# Nanobody interactions with a Nitrososphaera LisH domain-containing protein

The target is a LisH domain-containing protein from the archaeon Nitrososphaera, and the sequence used may represent a single domain. The site combines a helical surface with polar and acidic residues near both ends of the chain.

Target sequence: MEQDELIGGSSLRAGLSRSRDVLGDEVMQVIFRYLERSGFRFSSDTKYPVSRVSMAIRDVLGDYGTDIIMKNLIHEVDNT

Starting nanobody: EVQLVESGGGLVQPGGSLRLSCAASGFTLSIYSVIGWVRRAPGKGEELVARVRQFGGDTYYADSVKGRFTISADISKNTAYLQMNSLRVEDTAVYYCARLRLRRGGRVTILIWGQGTLVTVSS

Backbone model:
């Protein structure tokens, strides 16, 4: 029953890629792998609730790292 | 069923205050959600009064209400609020709660409309 802001898979990839500047390539590789194993795809034909993405990232990075990534993801959502 | 239900409207004298509430049902507000208030005055179009996304503290107020109105949300109660102070006759309108999506250039798309609550400011 929950509805939330949605982010497309291609926008998710773009926002994650922008986070490399702050979190570094190694951390972001871990995040990309974790999301893939958790069932996320990064294609233009997929959409995911923003809160679901946030929860998955928090499993790996805790609050601070997640907020950095989420700022970039929200930027992608707002520019669509 | 997804809906937004407003309350707290009524008749108030100029200079008075009202607090509008907006209860969401059928969906859960999150800190990433954008929720706001749109008003329609008689014979006029729609005006985005205020909107907020708790994540990042992202707020907007129309120039006509800036400094007088305060928008907030309580995620634990699935509810948004509009505190309206120093009310003027020009604030008379039907106020609609709305779930919004932010767009490029400061535009918004309204995803869900509330039912509306009438605010009348009159001596």

All structures and binding outcomes described here are computational predictions, with no experimental measurement behind them. Residues are numbered sequentially along each chain, without an antibody numbering scheme. Every mutation is in the nanobody, and each mutant is built on and compared with the reference, the best design up to that point.

## CDR1 and the neighboring loops

The first mutant, S33H, replaces a CDR1 serine that only grazes target D4. It ranks lower than the starting design. The complex cannot be modelled reliably, so no particular contact explains the decline.

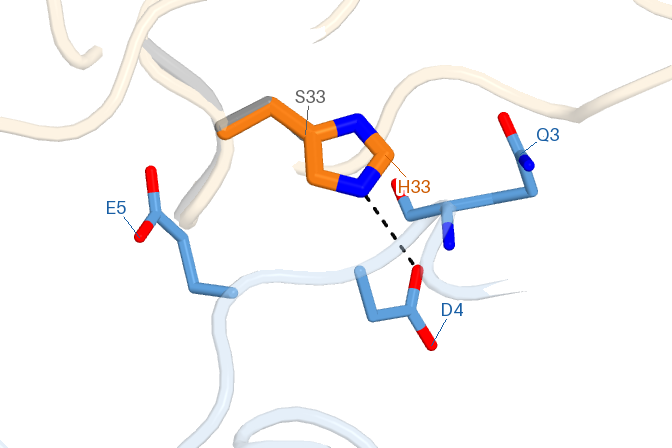
S33H near target Q3, D4 and E5, with the old side chain in gray, the new one in orange and target residues in blue. Dashes in these pictures mark polar contacts in a single prediction; the text goes by what most predictions agree on, which may be fewer bonds.

Y32Q+R104E alters two loops. In CDR1, Y32 lies against target V50, S51, S54, M70 and I74 and hydrogen-bonds to S54; in CDR3, R104 rests on target N79 and bonds to its backbone. Computed binding goes down, and the nanobody's placement becomes uncertain. Losing the aromatic ring or adding negative charge near target D78 could each be responsible.

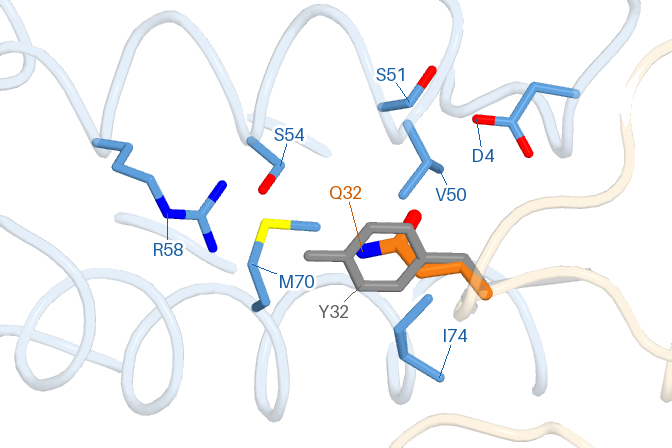
Y32Q laid onto the reference pose, with target D4, V50, S51, S54, R58, M70 and I74.

V52I enlarges a CDR2 residue that has no persistent target contact. The ranking is essentially unchanged, and the mutation is not kept. Nanobody R99 gains a hydrogen bond to the target Q3 backbone, and nanobody D58 no longer sits close to the like-charged target D78, but neither shift brings a clear benefit.

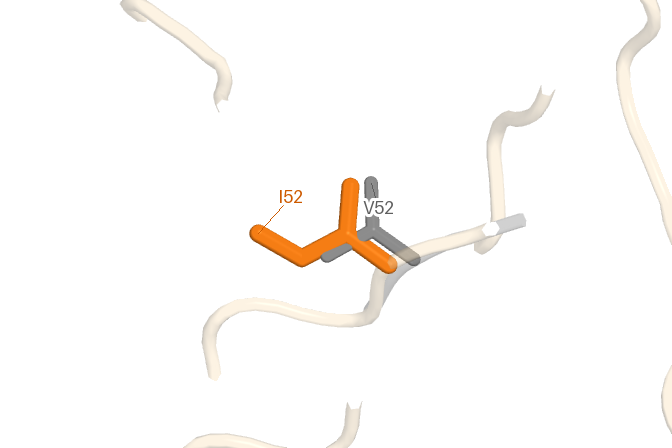
V52I, with no target residue near enough to be drawn.

Y32L puts an aliphatic side chain in place of the tyrosine that spans the helical patch around target V50, M70 and I74. This is computed to be unfavorable, and no dependable binding arrangement emerges. Hydrophobicity alone seems insufficient here, since leucine lacks both the broad ring and the hydroxyl of tyrosine.

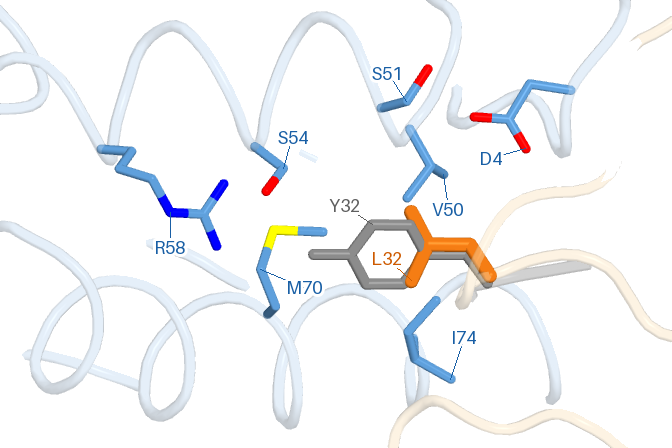
Y32L laid onto the reference pose, with target D4, V50, S51, S54, R58, M70 and I74.

## CDR2, CDR3 and the target's C-terminal region

R101L exchanges a CDR3 arginine that hydrogen-bonds to T80, the target's last residue. The mutant ranks worse, with its contacts unresolved. Leucine offers neither charge nor a side-chain hydrogen-bond donor, which probably suits these polar surroundings poorly.

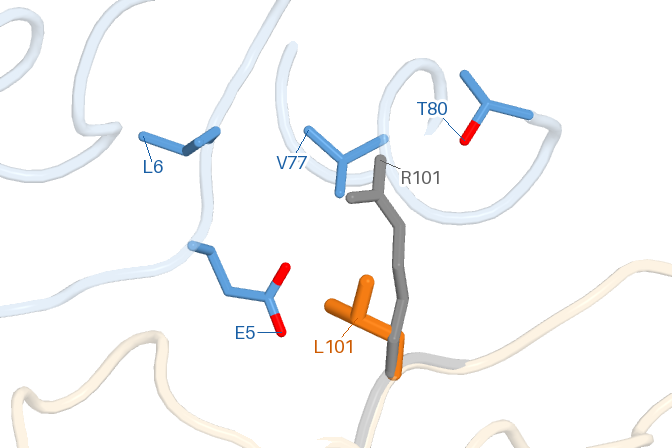
R101L laid onto the reference pose, with target E5, L6, V77 and T80.

In V34I+F55I, the original CDR1 valine lightly brushes target E5, while the CDR2 phenylalanine sits against target D67, M70, K71 and I74. The pair is predicted to diminish binding and yields no well-defined complex. The more extensive contact of F55 makes its loss the likelier cause, although this mutant cannot separate the two mutations.

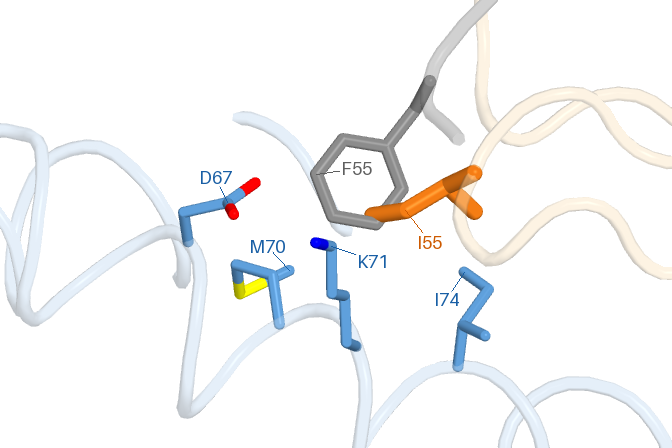
F55I from the double mutant, with target D67, M70, K71 and I74.

G26W+L102V changes a CDR1 glycine in marginal contact with target M1 and a CDR3 leucine that leans on target D78. Computed binding stays about level, so the reference stands. W26 remains peripheral, V102 still meets D78, and nanobody R99 gains a hydrogen bond to the target Q3 backbone. The tryptophan apparently finds little to cover, while the shorter valine preserves the existing contact.

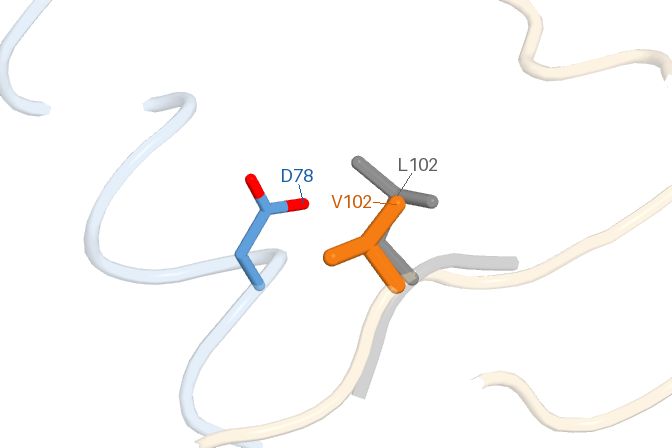
L102V beside target D78.

F55L+L111D replaces the ring lying on target D67, M70, K71 and I74, together with a CDR3 leucine that makes no lasting contact. It ranks lower, and its orientation on the target is unclear. Leucine may cover the helix less well than phenylalanine, or the new aspartate may disturb CDR3.

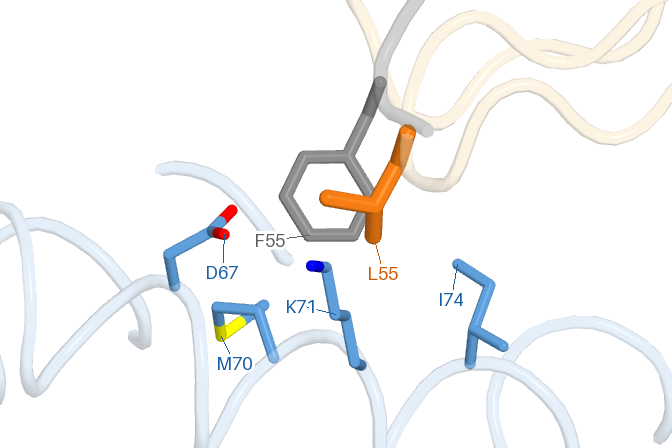
F55L with target D67, M70, K71 and I74.

F55I alone changes the same phenylalanine on the same helical patch. Computed binding again goes down, without a trustworthy model of the complex. This mutation is therefore unfavorable even without V34I, and a flat ring plausibly fits along target M70 and K71 better than a branched side chain.

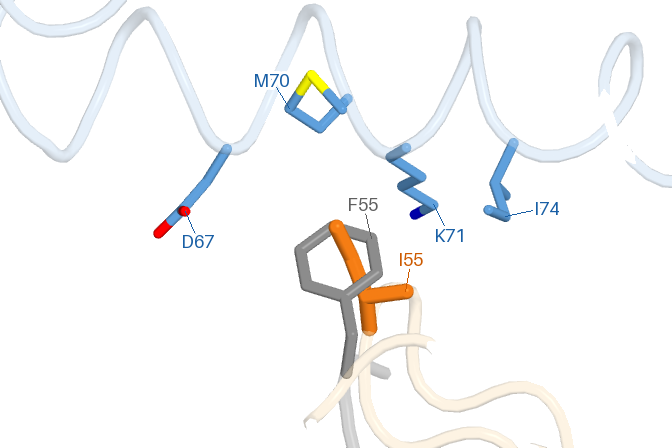
F55I as a single mutation, with target D67, M70, K71 and I74.

R101K substitutes another basic residue for the arginine bonded to target T80. The mutant ranks higher and becomes the reference. K101 keeps the T80 hydrogen bond, adds one to the target V77 backbone and forms a salt bridge with target E5. Nanobody R53 also pairs with E5, and nanobody R104 gains a backbone-to-backbone hydrogen bond with target D78. Taken with R101L, this suggests that positive charge is useful here and that lysine's compact tip fits better between the target's two ends.

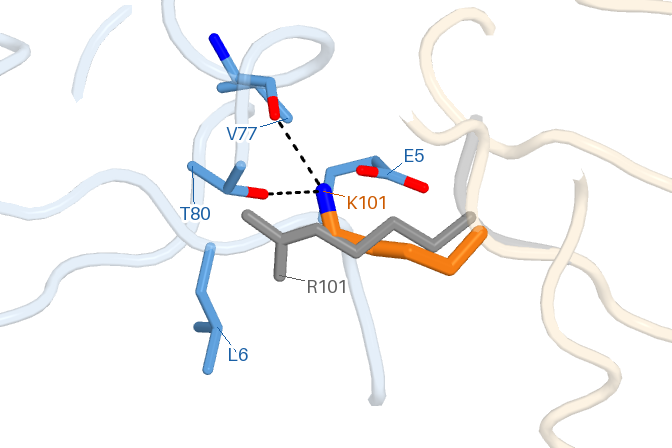
R101K with target E5, L6, V77 and T80.

## CDR1 and the target's N-terminal segment

S33H, now on the R101K background, replaces the serine at the edge of target D4. It ranks worse and is set aside. H33 hydrogen-bonds to the target Q3 backbone, and nanobody R99 also bonds to Q3. However, nanobody S30 loses its hydrogen bond to target D4, Y32 its contact with target S51, and R53 its salt bridge with target E5. In this setting, accommodating histidine appears to cost more than it returns.

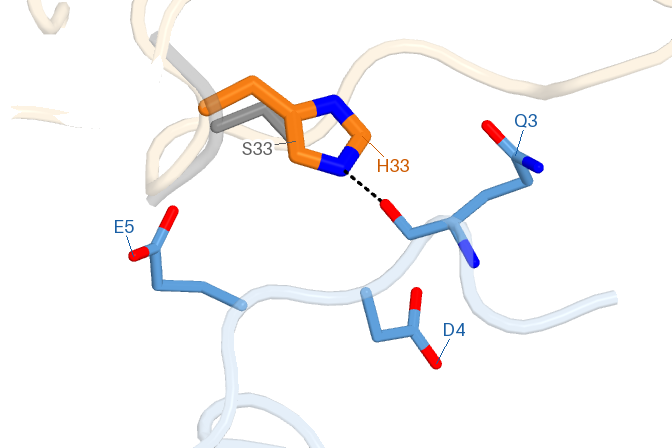
S33H on the R101K background, with target Q3, D4 and E5.

S30N+I31E changes adjacent CDR1 residues, of which S30 hydrogen-bonds to target D4 and I31 has no consistent partner. The pair is predicted to boost binding, and both mutations are carried forward. N30 only skims target D4 and S51, and E31 just reaches target R58, so direct contacts explain little. Attraction between E31 and R58 is one possibility, but neither mutation can be credited separately.

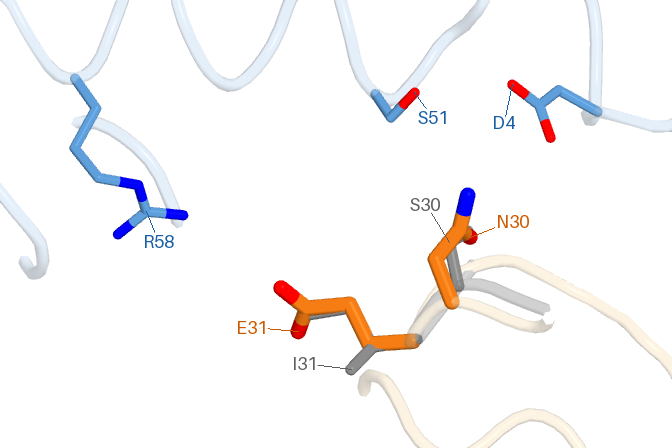
S30N+I31E with target D4, S51 and R58.

N30R places a long, positive side chain where asparagine lightly meets target D4 and S51. Computed binding goes down sharply, and the nanobody has no reliable position on the target. Nearby acidic residues do not ensure that arginine is welcome; it may be too bulky for a position that accommodates serine and asparagine.

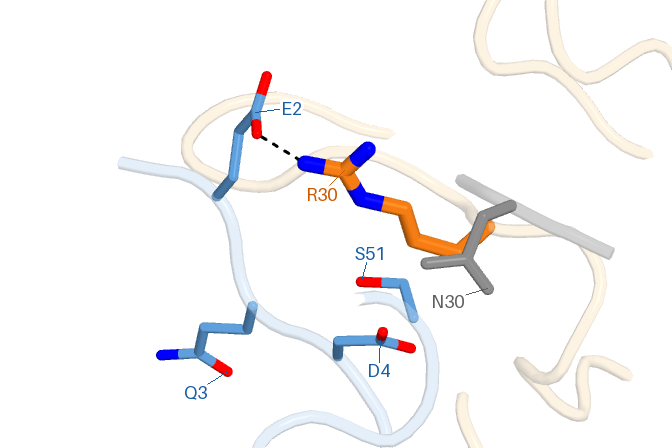
N30R with target E2, Q3, D4 and S51.

S33H is next applied to the reference carrying S30N+I31E+R101K, in which S33 has no sustained target contact. Here it is computed to be favorable and joins the reference. H33 again bonds to the target Q3 backbone, while nanobody R99 both bonds to Q3 and lies against it, this time with no contacts lost elsewhere. Only positions 30 and 31 distinguish this mutant from the previous S33H mutant, suggesting that they let CDR1 accept histidine without disrupting other interactions.

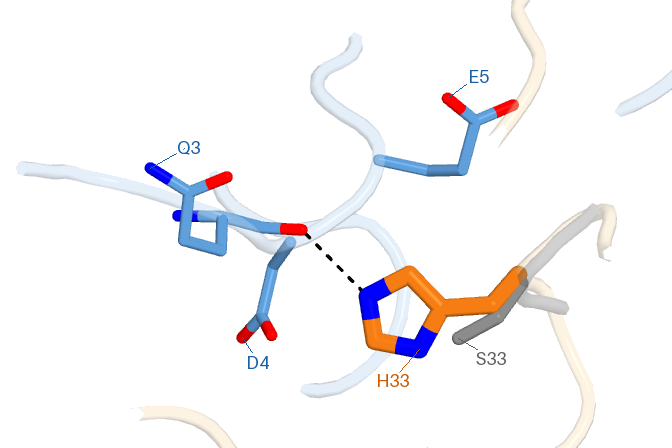
S33H on the S30N+I31E+R101K background, with target Q3, D4 and E5.

## The charged rim and the helical face

R53I+R103K changes two arginines. R53 in CDR2 forms salt bridges with target E5 and D78 and rests against I74, whereas R103 in CDR3 has only glancing contact with target D78 and T80. The mutant ranks far lower, and its binding geometry is undetermined. Loss of the R53 salt bridges is the likeliest cause, though a contribution from R103K cannot be excluded.

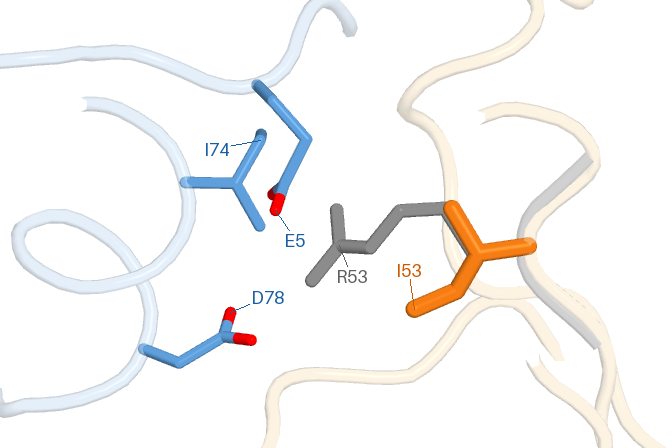
R53I laid onto the reference pose, with target E5, I74 and D78.

T109D adds a negative charge at a CDR3 position with no regular target contact. The predicted effect is neutral, and threonine is retained. D109 likewise finds no partner, which probably explains why the charge is tolerated.

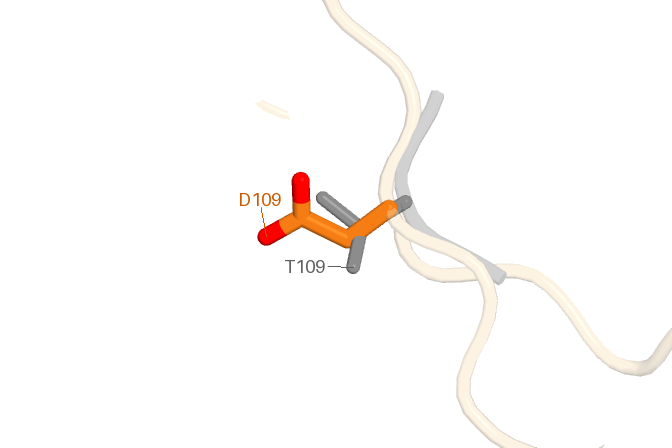
T109D, with no target residue close enough to show.

R99T+R103T replaces two CDR3 arginines. R99 lies along target Q3, hydrogen-bonds to its backbone and side chain, and forms a salt bridge with target E5; R103 sits at the fringe of target D78 and T80. The combination is computed to be strongly unfavorable, leaving no credible bound arrangement. Short, uncharged threonine probably cannot replace the R99 network. Still, both mutants that alter R103 fare badly, so that residue may matter more than its contacts imply.

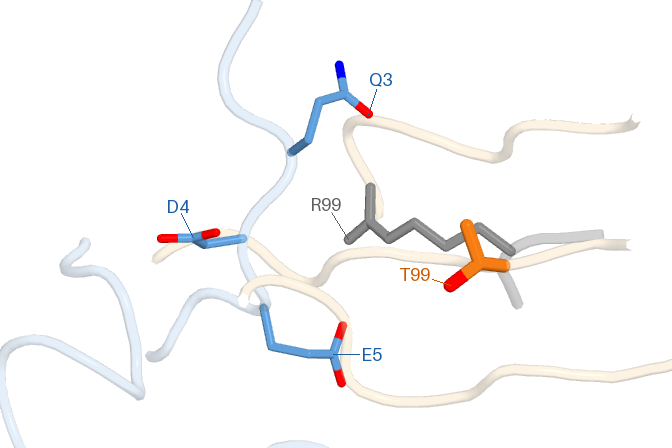
R99T laid onto the reference pose, with target Q3, D4 and E5.

Y32W+H33N changes the tyrosine that covers the helical patch and bonds to target S54, along with the histidine bonded to the target Q3 backbone. It ranks much worse than the reference. W32 covers the same target residues but lacks the S54 hydrogen bond, and N33 makes only faint contact with target Q3, D4 and E5. Either missing bond could contribute, and keeping an aromatic ring on the patch appears insufficient to compensate.

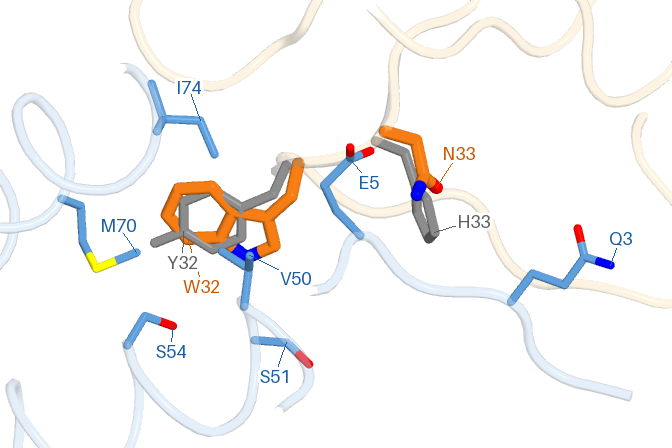
Y32W+H33N with target Q3, E5, V50, S51, S54, M70 and I74.

## The interface as a whole

The best design carries S30N+I31E+S33H+R101K. It ranks far higher than the starting nanobody, and its interface is predicted with moderate confidence.

Final sequence: EVQLVESGGGLVQPGGSLRLSCAASGFTLNEYHVIGWVRRAPGKGEELVARVRQFGGDTYYADSVKGRFTISADISKNTAYLQMNSLRVEDTAVYYCARLKLRRGGRVTILIWGQGTLVTVSS

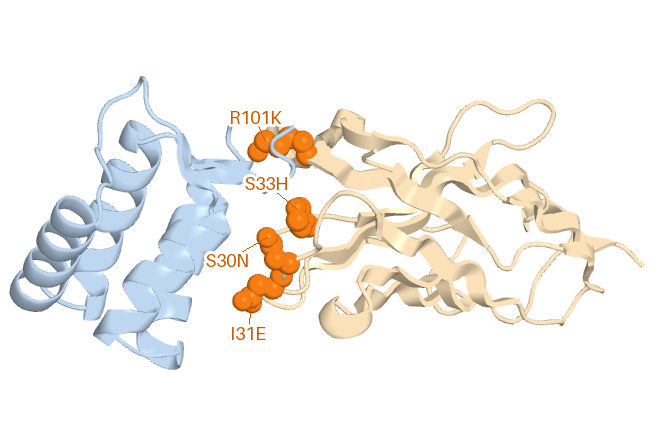
The final complex, with the target in pale blue, the nanobody in pale orange and side chains that differ from the start as orange spheres.

On the target's helical face, the predictions favor two aromatic nanobody residues: Y32, which covers the patch around target V50, M70 and I74 while bonding to S54, and F55, which lies on target D67, M70, K71 and I74.

Around the target's chain ends, they favor basic residues and hydrogen-bond donors. Nanobody R53 bridges target E5 and D78, and R99 engages target Q3 and E5, although neither arginine is mutated alone. Lysine is preferred to arginine or leucine at position 101, where its bond to the target V77 backbone persists in the final model. Nanobody V2 and F27 also contact target Q3, while L102 and R104 meet target D78 and N79, respectively. Histidine at position 33 reaches the Q3 backbone but is favorable only once N30 and E31 are present, so these CDR1 residues are best treated as a set.

The predictions argue against aliphatic replacements for Y32, F55 or the basic residue at 101, against arginine at 30, and against combinations that remove the salt bridges or the CDR1 hydrogen bonds. Mutations at 26, 52, 102 and 109 make little difference in the forms tried. Overall, computed binding is best when the aromatic contacts stay intact and well-fitted polar and basic side chains engage both ends of the target chain.